# Designing a minibinder against the ATP synthase epsilon chain

The target is the bacterial epsilon chain, a small subunit of ATP synthase. The binding site is a face of β-strands with adjoining loops, largely hydrophobic and edged with charged residues.

Target sequence: MVDLLHQPLKCIVVTPERAMLDETVDFVAVPLYDGELGVLPGRAPLIGRLGYGELRLRRGESVRRFFVDGGFVQVKANAVTVLTPQAIPAEAIDLNAATQALETAQAPALRPEDQAARQKAQERARAQVQIARRQRGEGHS

Starting binder, 66 residues in two helices: QKEEEELKKAAEELKAKEEKKKVLRLARSIIEDMIDDIEDTFEDEDEQEEMKKALLEFLKLFLKKQ

In silico complex, binder last:
Amino acid sequence: MVDLLHQPLKCIVVTPERAMLDETVDFVAVPLYDGELGVLPGRAPLIGRLGYGELRLRRGESVRRFFVDGGFVQVKANAVTVLTPQAIPAEAIDLNAATQALETAQAPALRPEDQAARQKAQERARAQVQIARRQRGEGHS
Amino acid sequence: QKEEEELKKAAEELKAKEEKKKVLRLARSIIEDMIDDIEDTFEDEDEQEEMKKALLEFLKLFLKKQ
Repeated sequence: MVDLLHQPLKCIVVTPERAMLDETVDFVAVPLYDGELGVLPGRAPLIGRLGYGELRLRRGESVRRFFVDGGFVQVKANAVTVLTPQAIPAEAIDLNAATQALETAQAPALRPEDQAARQKAQERARAQVQIARRQRGEGHS
Repeated sequence: QKEEEELKKAAEELKAKEEKKKVLRLARSIIEDMIDDIEDTFEDEDEQEEMKKALLEFLKLFLKKQ
């Protein structure tokens, strides 16, 4: 019988374009739609829906950050599987474009039926700005 | 040479096609596994049905060629 508490996590991210991040890690933080969830080895099985936010992988002293564009996560047998329409490495986020998108999304909606879409655009843009700034602040560039 | 360029183009197209097939197979397998586990993960039958529908709808993103 294998002791899950002493096995590392594996994390894979799948988008329509490719499978990414088939990696062994110590810790994964996922942005559930209603809050961040941290995953350590031995975590009980879970299926959750993702919001717009930061996927964070830690291995030793190394930390990698990604923006994920909603989707789903499954935790099972020390495997974390993320399905998302888009995953962007933090260093690849265009901060200027994300900032402009946030400013545009903060403008009042012209029609009531557009408010939900405007709010999602705001959440999406805000997450990208926050992730990009964390990456630049921590990396000295 | 034009013949070498056409061969390289064909090889790139085949590689891209194979990658898309591989990703679709993987996503389908993952989604099917999630669906199989829904009853053990969620107690509420309405929540189970909502999640199943959402996963199947999400699979459509992988079926699109655009």

Every structure and binding outcome here is computed, not measured. Each round makes substitutions in the parent, the best design so far.

## Round 1: I30→R, D37→W, A54→Y

Binder I30 packs on target T81 and L83, D37 makes polar contacts with Q74 and K76, and A54 rests on F72. Against the parent, these substitutions sharply lower predicted affinity. R30 loses L83, W37 moves toward I47, and Y54 reaches R49 while binder M51 loses R49 and F72. Lost packing and lost polar contacts may both contribute.

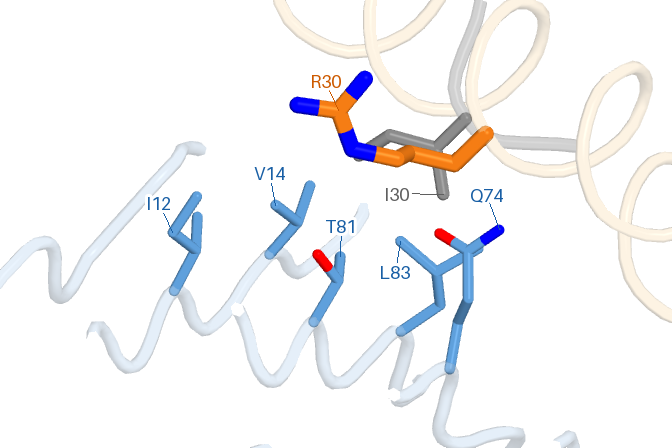
Binder I30→R near target V14, T81 and L83, with the old side chain gray, the new one orange and target residues blue. Only one of the repeated predictions is pictured each time, with dashes for its possible hydrogen bonds; the text follows the consensus of the predictions, so the two can differ.

## Round 2: E13→A, K20→R, F58→H

Binder E13 and K20 make no steady contact, while F58 lies against target G71, F72, L83, T84 and P85. The substitutions make a better predicted binder, which becomes the parent. H58 keeps all those neighbors except G71, and R20 grazes target P16. The contacts do not explain the gain.

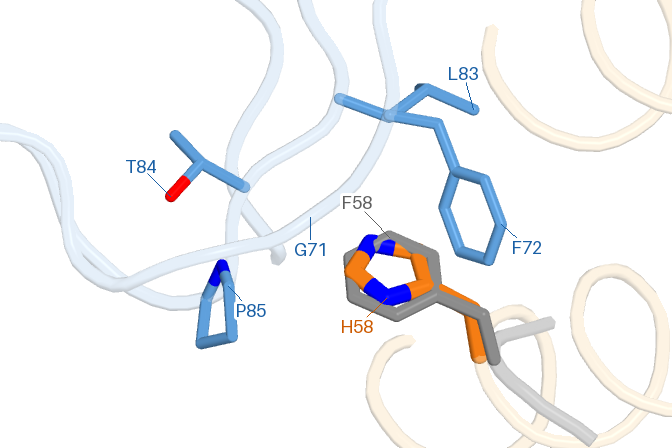
Binder F58→H among target F72, L83, T84 and P85.

## Round 3: V23→I, I30→D, I38→K

Binder V23 touches target P16 and R18, I30 covers T81 and L83, and I38 brushes I47. Were the parent to take these substitutions, a large loss of binding would be expected. No reliable complex is modelled, perhaps because two charges replace hydrophobic side chains.

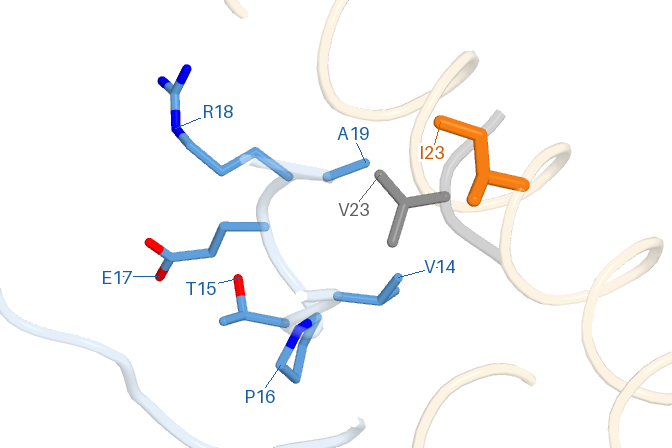
Binder V23→I, laid onto the parent's pose, near target P16 and R18.

## Round 4: E19→I, D33→E, M34→I

Binder E19 skims target E17 to A19, D33 pairs with K76, and M34 spans Q74 and L83. This set lowers predicted affinity. E33 preserves the salt bridge, but I34 exchanges L83 for I47. A branched side chain may fit less well than flexible methionine.

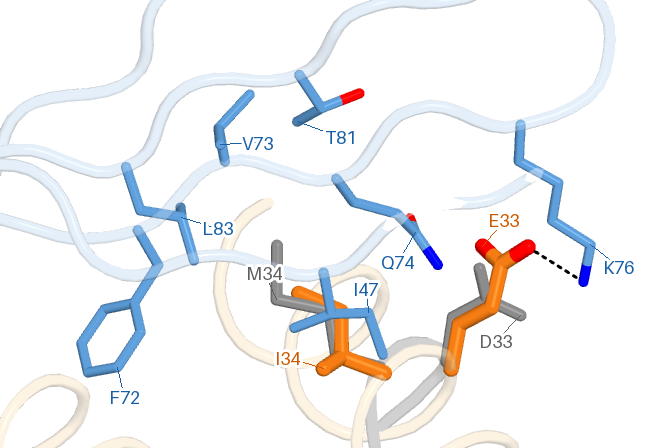
Binder M34→I and D33→E near target Q74, K76 and L83.

## Round 5: A27→F, T41→A, K65→L

Binder A27 lightly touches target V14 and L83, T41 grazes I47, and K65 forms a salt bridge with E17. The variant is a much poorer predicted binder. L65 cannot make that bridge, and binder F62 loses target V14 and T15, possibly because bulky F27, now on L83, shifts the helices.

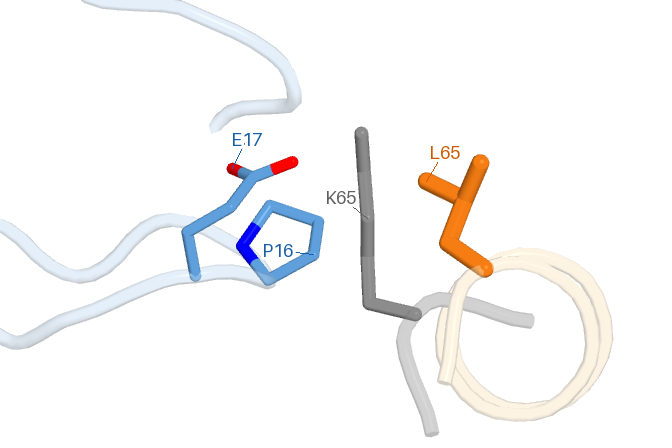
Binder K65→L beside target P16 and E17.

## Round 6: T41→I, M51→D

Binder T41 sits at the edge of target I47, and M51 packs on R49 and F72. Adopting this pair would bring a large predicted loss, with no dependable pose. The likelier cause is aspartate, a short, charged replacement for a side chain covering an aromatic ring.

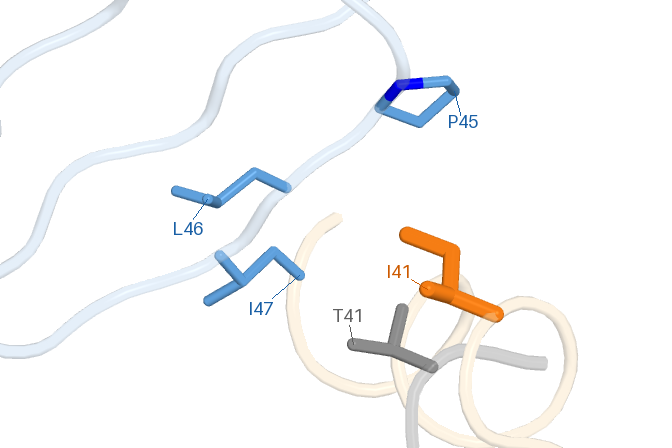
Binder T41→I near target P45, L46 and I47.

## Round 7: V23→H, M34→F, L55→V

Binder V23 meets target P16 and R18, M34 meets Q74 and L83, and L55 meets F72. Predicted affinity falls steeply. Yet H23 hydrogen-bonds to the target backbone, F34 touches more of the sheet, and V55 retains F72, although binder L26 loses target V14. More contacts need not mean a better fit.

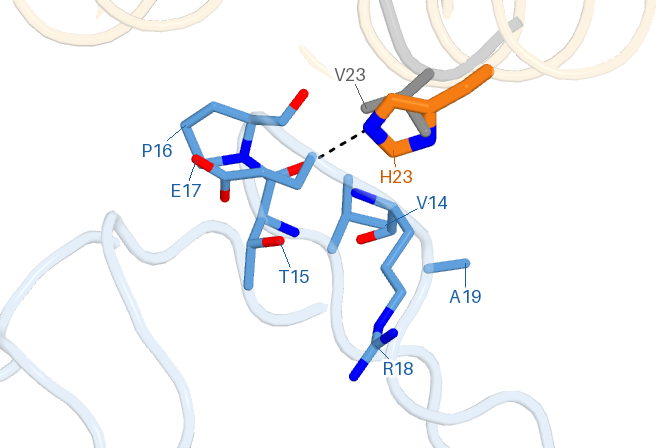
Binder V23→H beside target T15, P16 and R18.

## Round 8: V23→I, L55→R

Binder V23 lies against target P16 and R18, and L55 against F72. These substitutions make a far poorer predicted binder, without a trustworthy pose. Arginine probably disrupts the hydrophobic packing at F72, though I23 may add crowding.

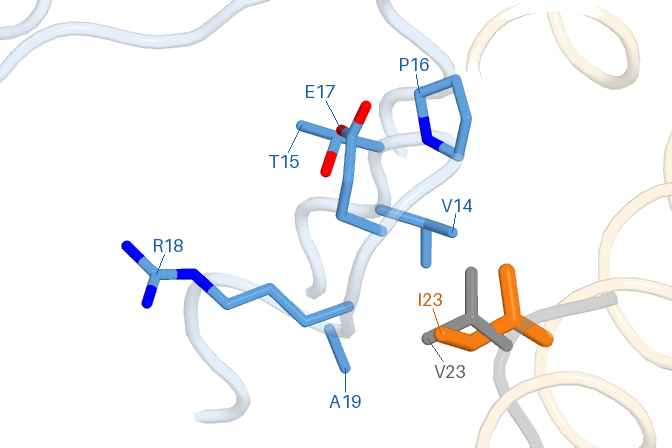
Binder V23→I near target P16 and R18.

## Round 9: M51→S, L55→R

Binder M51 and L55 both cover target F72, with M51 also reaching R49. With this pair, a large loss of binding is expected. Again no convincing complex emerges, consistent with F72 needing nonpolar partners at these positions.

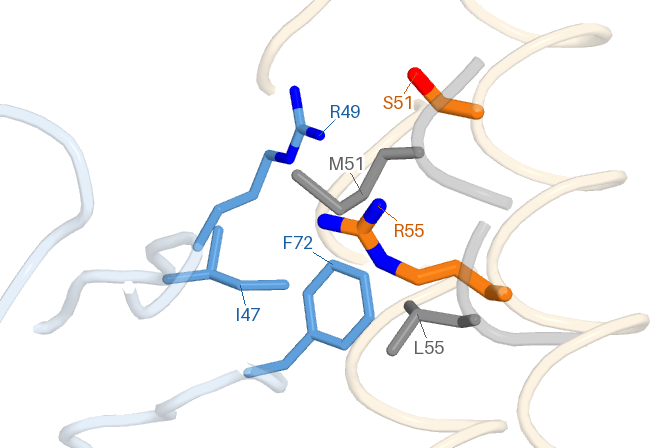
Binder M51→S and L55→R near target I47, R49 and F72.

## Round 10: E19→K, L55→V

Binder E19 grazes target E17 to A19, and L55 packs on F72. The pair lowers predicted affinity. V55 still touches F72, K19 skims only E17, and binder V23 loses target P16. Valine may underfill the space, or lysine may be unwelcome near target R18.

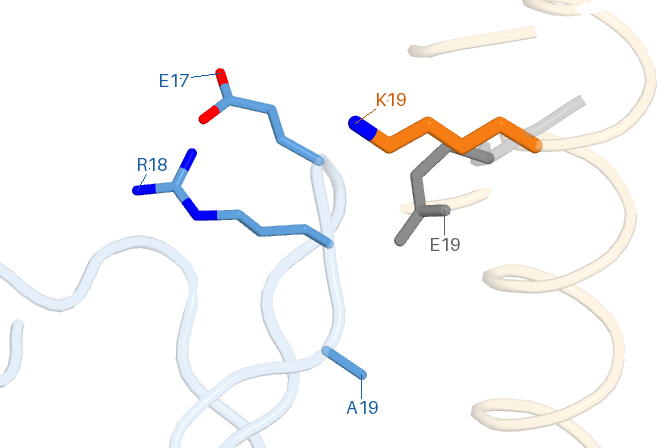
Binder E19→K beside target E17, R18 and A19.

## Round 11: I30→Y, T41→W

Binder I30 contacts target T81 and L83, and T41 brushes I47. The result is a poorer predicted binder. Y30 adds target I12 and W41 spreads over P45 to I47, but binder L26 loses target V14. The large rings may displace the first helix.

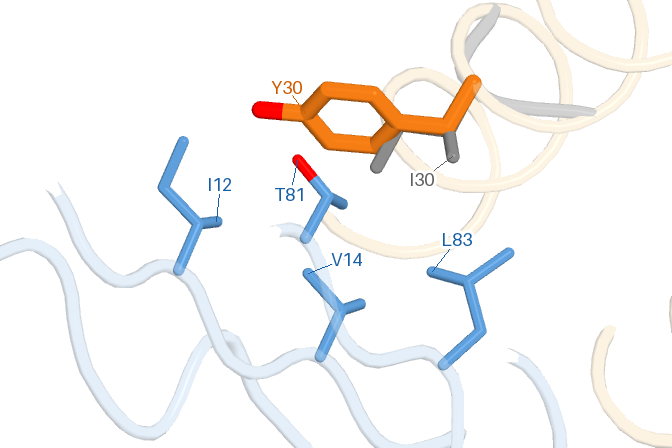
Binder I30→Y near target I12, T81 and L83.

## Round 12: I31→V, E50→I, K65→E

Binder I31 packs on target L83, E50 grazes R49, and K65 pairs with E17. Taking these substitutions would weaken predicted binding. V31 hardly reaches L83, I50 makes no steady contact, and E65 puts a negative charge beside E17. Repulsion and looser packing are both plausible causes.

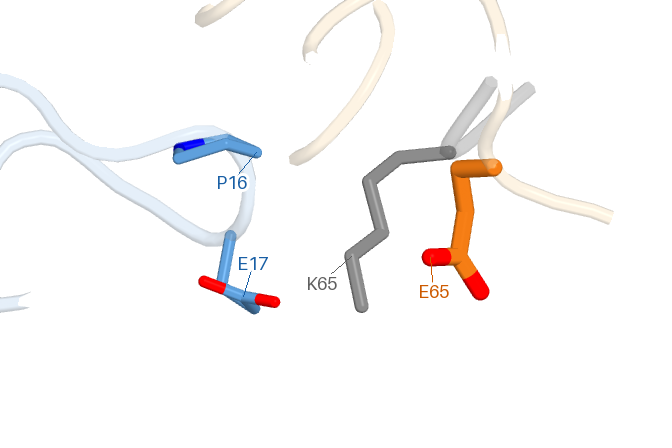
Binder K65→E beside target P16 and E17.

## Round 13: L26→K, I30→S

Binder L26 covers target V14, and I30 covers T81 and L83. Predicted affinity drops greatly. K26 leaves V14 and just reaches target D22, while S30 retains only L83. Two polar replacements probably leave this hydrophobic patch poorly covered.

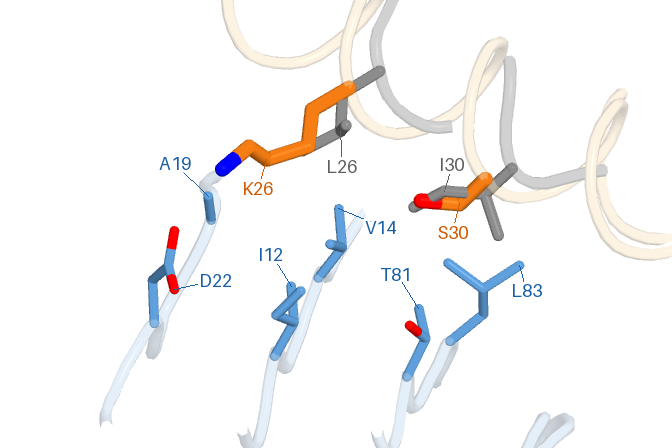
Binder I30→S and L26→K near target V14, D22, T81 and L83.

## Round 14: K9→P, L26→A, D37→S

Binder K9 has no steady target contact, L26 touches V14, and D37 bonds with Q74 and K76. This variant is a poorer predicted binder. A26 loses V14, and S37 only skims its neighbors. Proline may also disturb the first helix, since it lacks a backbone hydrogen-bond donor.

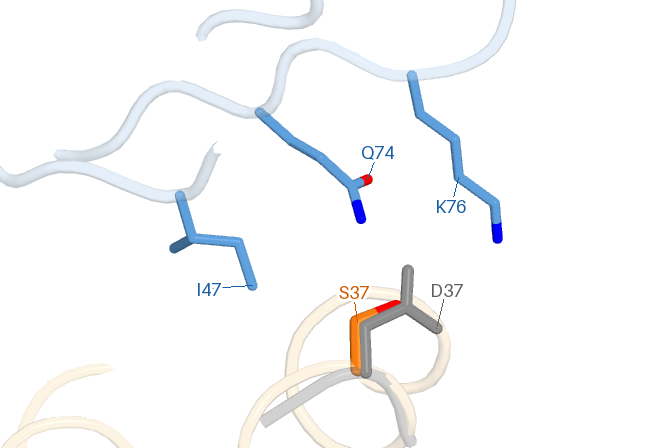
Binder D37→S near target I47, Q74 and K76.

## Round 15: V23→A, F62→Y

Binder V23 packs on target P16 and R18, and F62 on V14, T15 and P16. Adopting the pair improves predicted binding, so it joins the parent. Y62 keeps its packing and adds a hydrogen bond to the V14 backbone. A23 retains R18, and binder R20 now packs on target E17. The hydroxyl may anchor the ring while alanine makes room, but neither is tested alone.

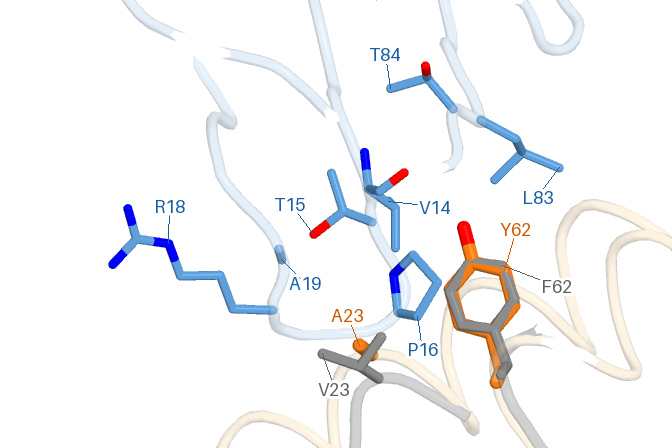
Binder F62→Y and V23→A near target V14, T15, P16 and R18.

## Round 16: A11→E, D37→N, T41→V

Binder A11 lies outside the interface, D37 pairs with target K76, and T41 packs on I47. Predicted affinity stays near baseline, and the parent is kept. N37 hydrogen-bonds to Q74, perhaps offsetting the lost salt bridge, and V41 touches L46 and I47.

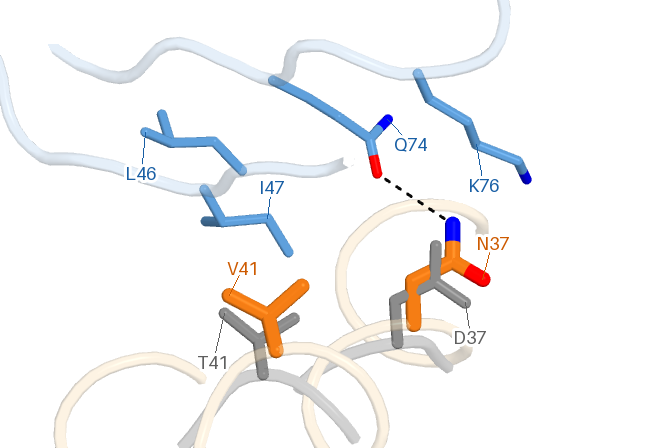
Binder D37→N and T41→V near target L46, I47, Q74 and K76.

## Round 17: E5→A, D44→S, E57→K

Binder E5, D44 and E57 have no steady target contacts. The variant is a roughly equivalent predicted binder and is not carried forward. The replacements make no steady contacts either, which probably explains the tolerance.

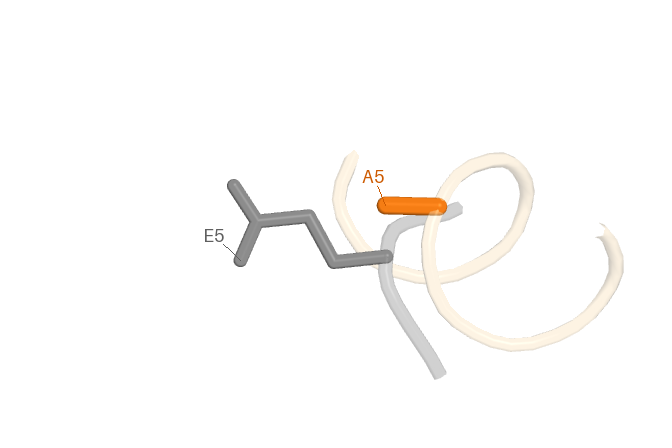
Binder E5→A, with no target residue close enough to draw.

## Round 18: D37→N, T41→V

Binder D37 forms its salt bridge with target K76, and T41 rests on I47. With this pair, little change in binding is expected, so the parent stands. N37 again bonds to Q74 and V41 keeps I47, suggesting that A11→E masked nothing in round 16.

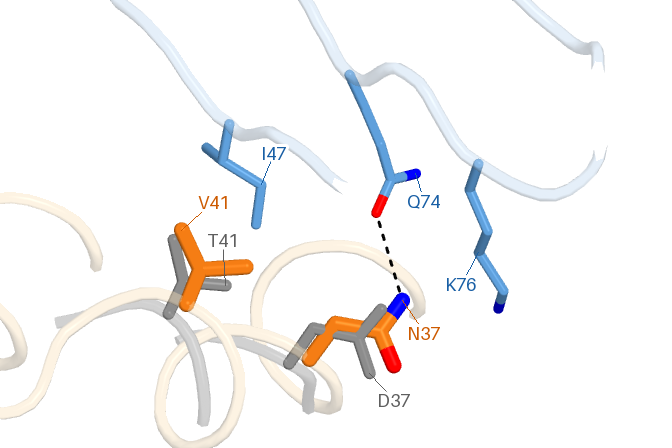
Binder D37→N and T41→V near target I47, Q74 and K76.

## Round 19: E3→R, L26→A, I38→L

Binder E3 is off the interface, L26 packs on target V14, and I38 grazes I47. Predicted affinity holds about level, leaving the parent in place. A26 still touches V14 here, and L38 still grazes I47. The loss in round 14 may therefore owe more to P9 or S37, although the parent differed.

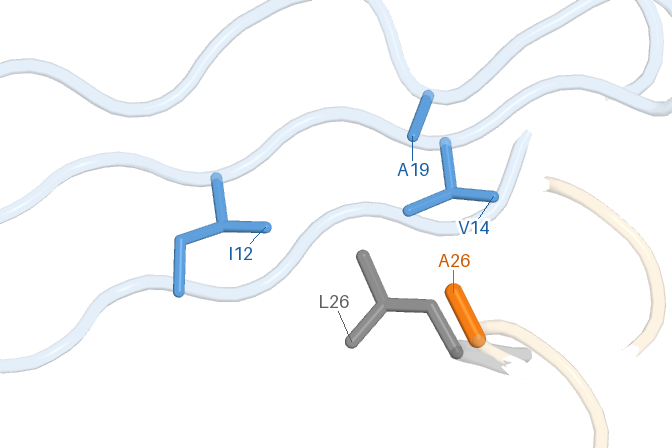
Binder L26→A near target I12, V14 and A19.

## The final design

The best design comes from round 15 and carries E13→A, K20→R, V23→A, F58→H and F62→Y. It is predicted to bind far better than the start, with a confidently modelled interface.

Final sequence: QKEEEELKKAAEALKAKEERKKALRLARSIIEDMIDDIEDTFEDEDEQEEMKKALLEHLKLYLKKQ

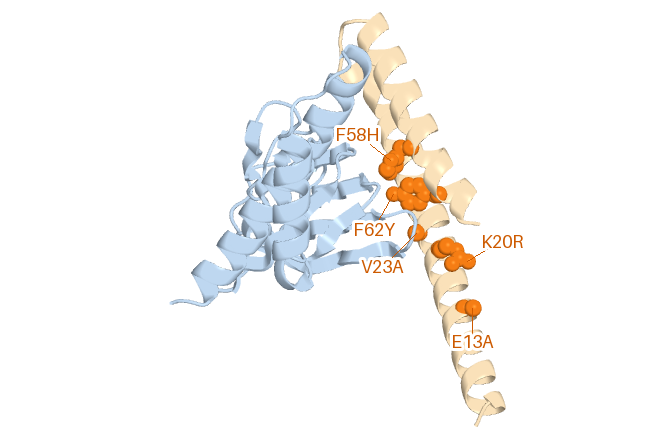
The final complex, with the target pale blue, the binder pale orange and the side chains that differ from the start as orange spheres.

## What this target wants

Because substitutions came in groups, preferences at single positions are inferences. The predictions favor medium-sized hydrophobic side chains across the sheet: binder I30 and I31 over target T81 and L83, M34 by I47 and Q74, and M51 and L55 on F72. Histidine suits binder position 58, between target F72 and P85.

At the loop around target P16, they favor a small residue at binder position 23, tyrosine at 62 to bond with the V14 backbone, and lysine at 65 opposite E17. Target Q74 and K76 suit polar partners: aspartate at binder position 33, and aspartate or asparagine at 37. Binder position 26 tolerates leucine or alanine, and 41 threonine or valine.

The predictions argue against charged or small polar residues at binder positions 30, 51 and 55, a negative charge facing target E17 from position 65, and bulky rings added along the first helix, even when they make extra contacts.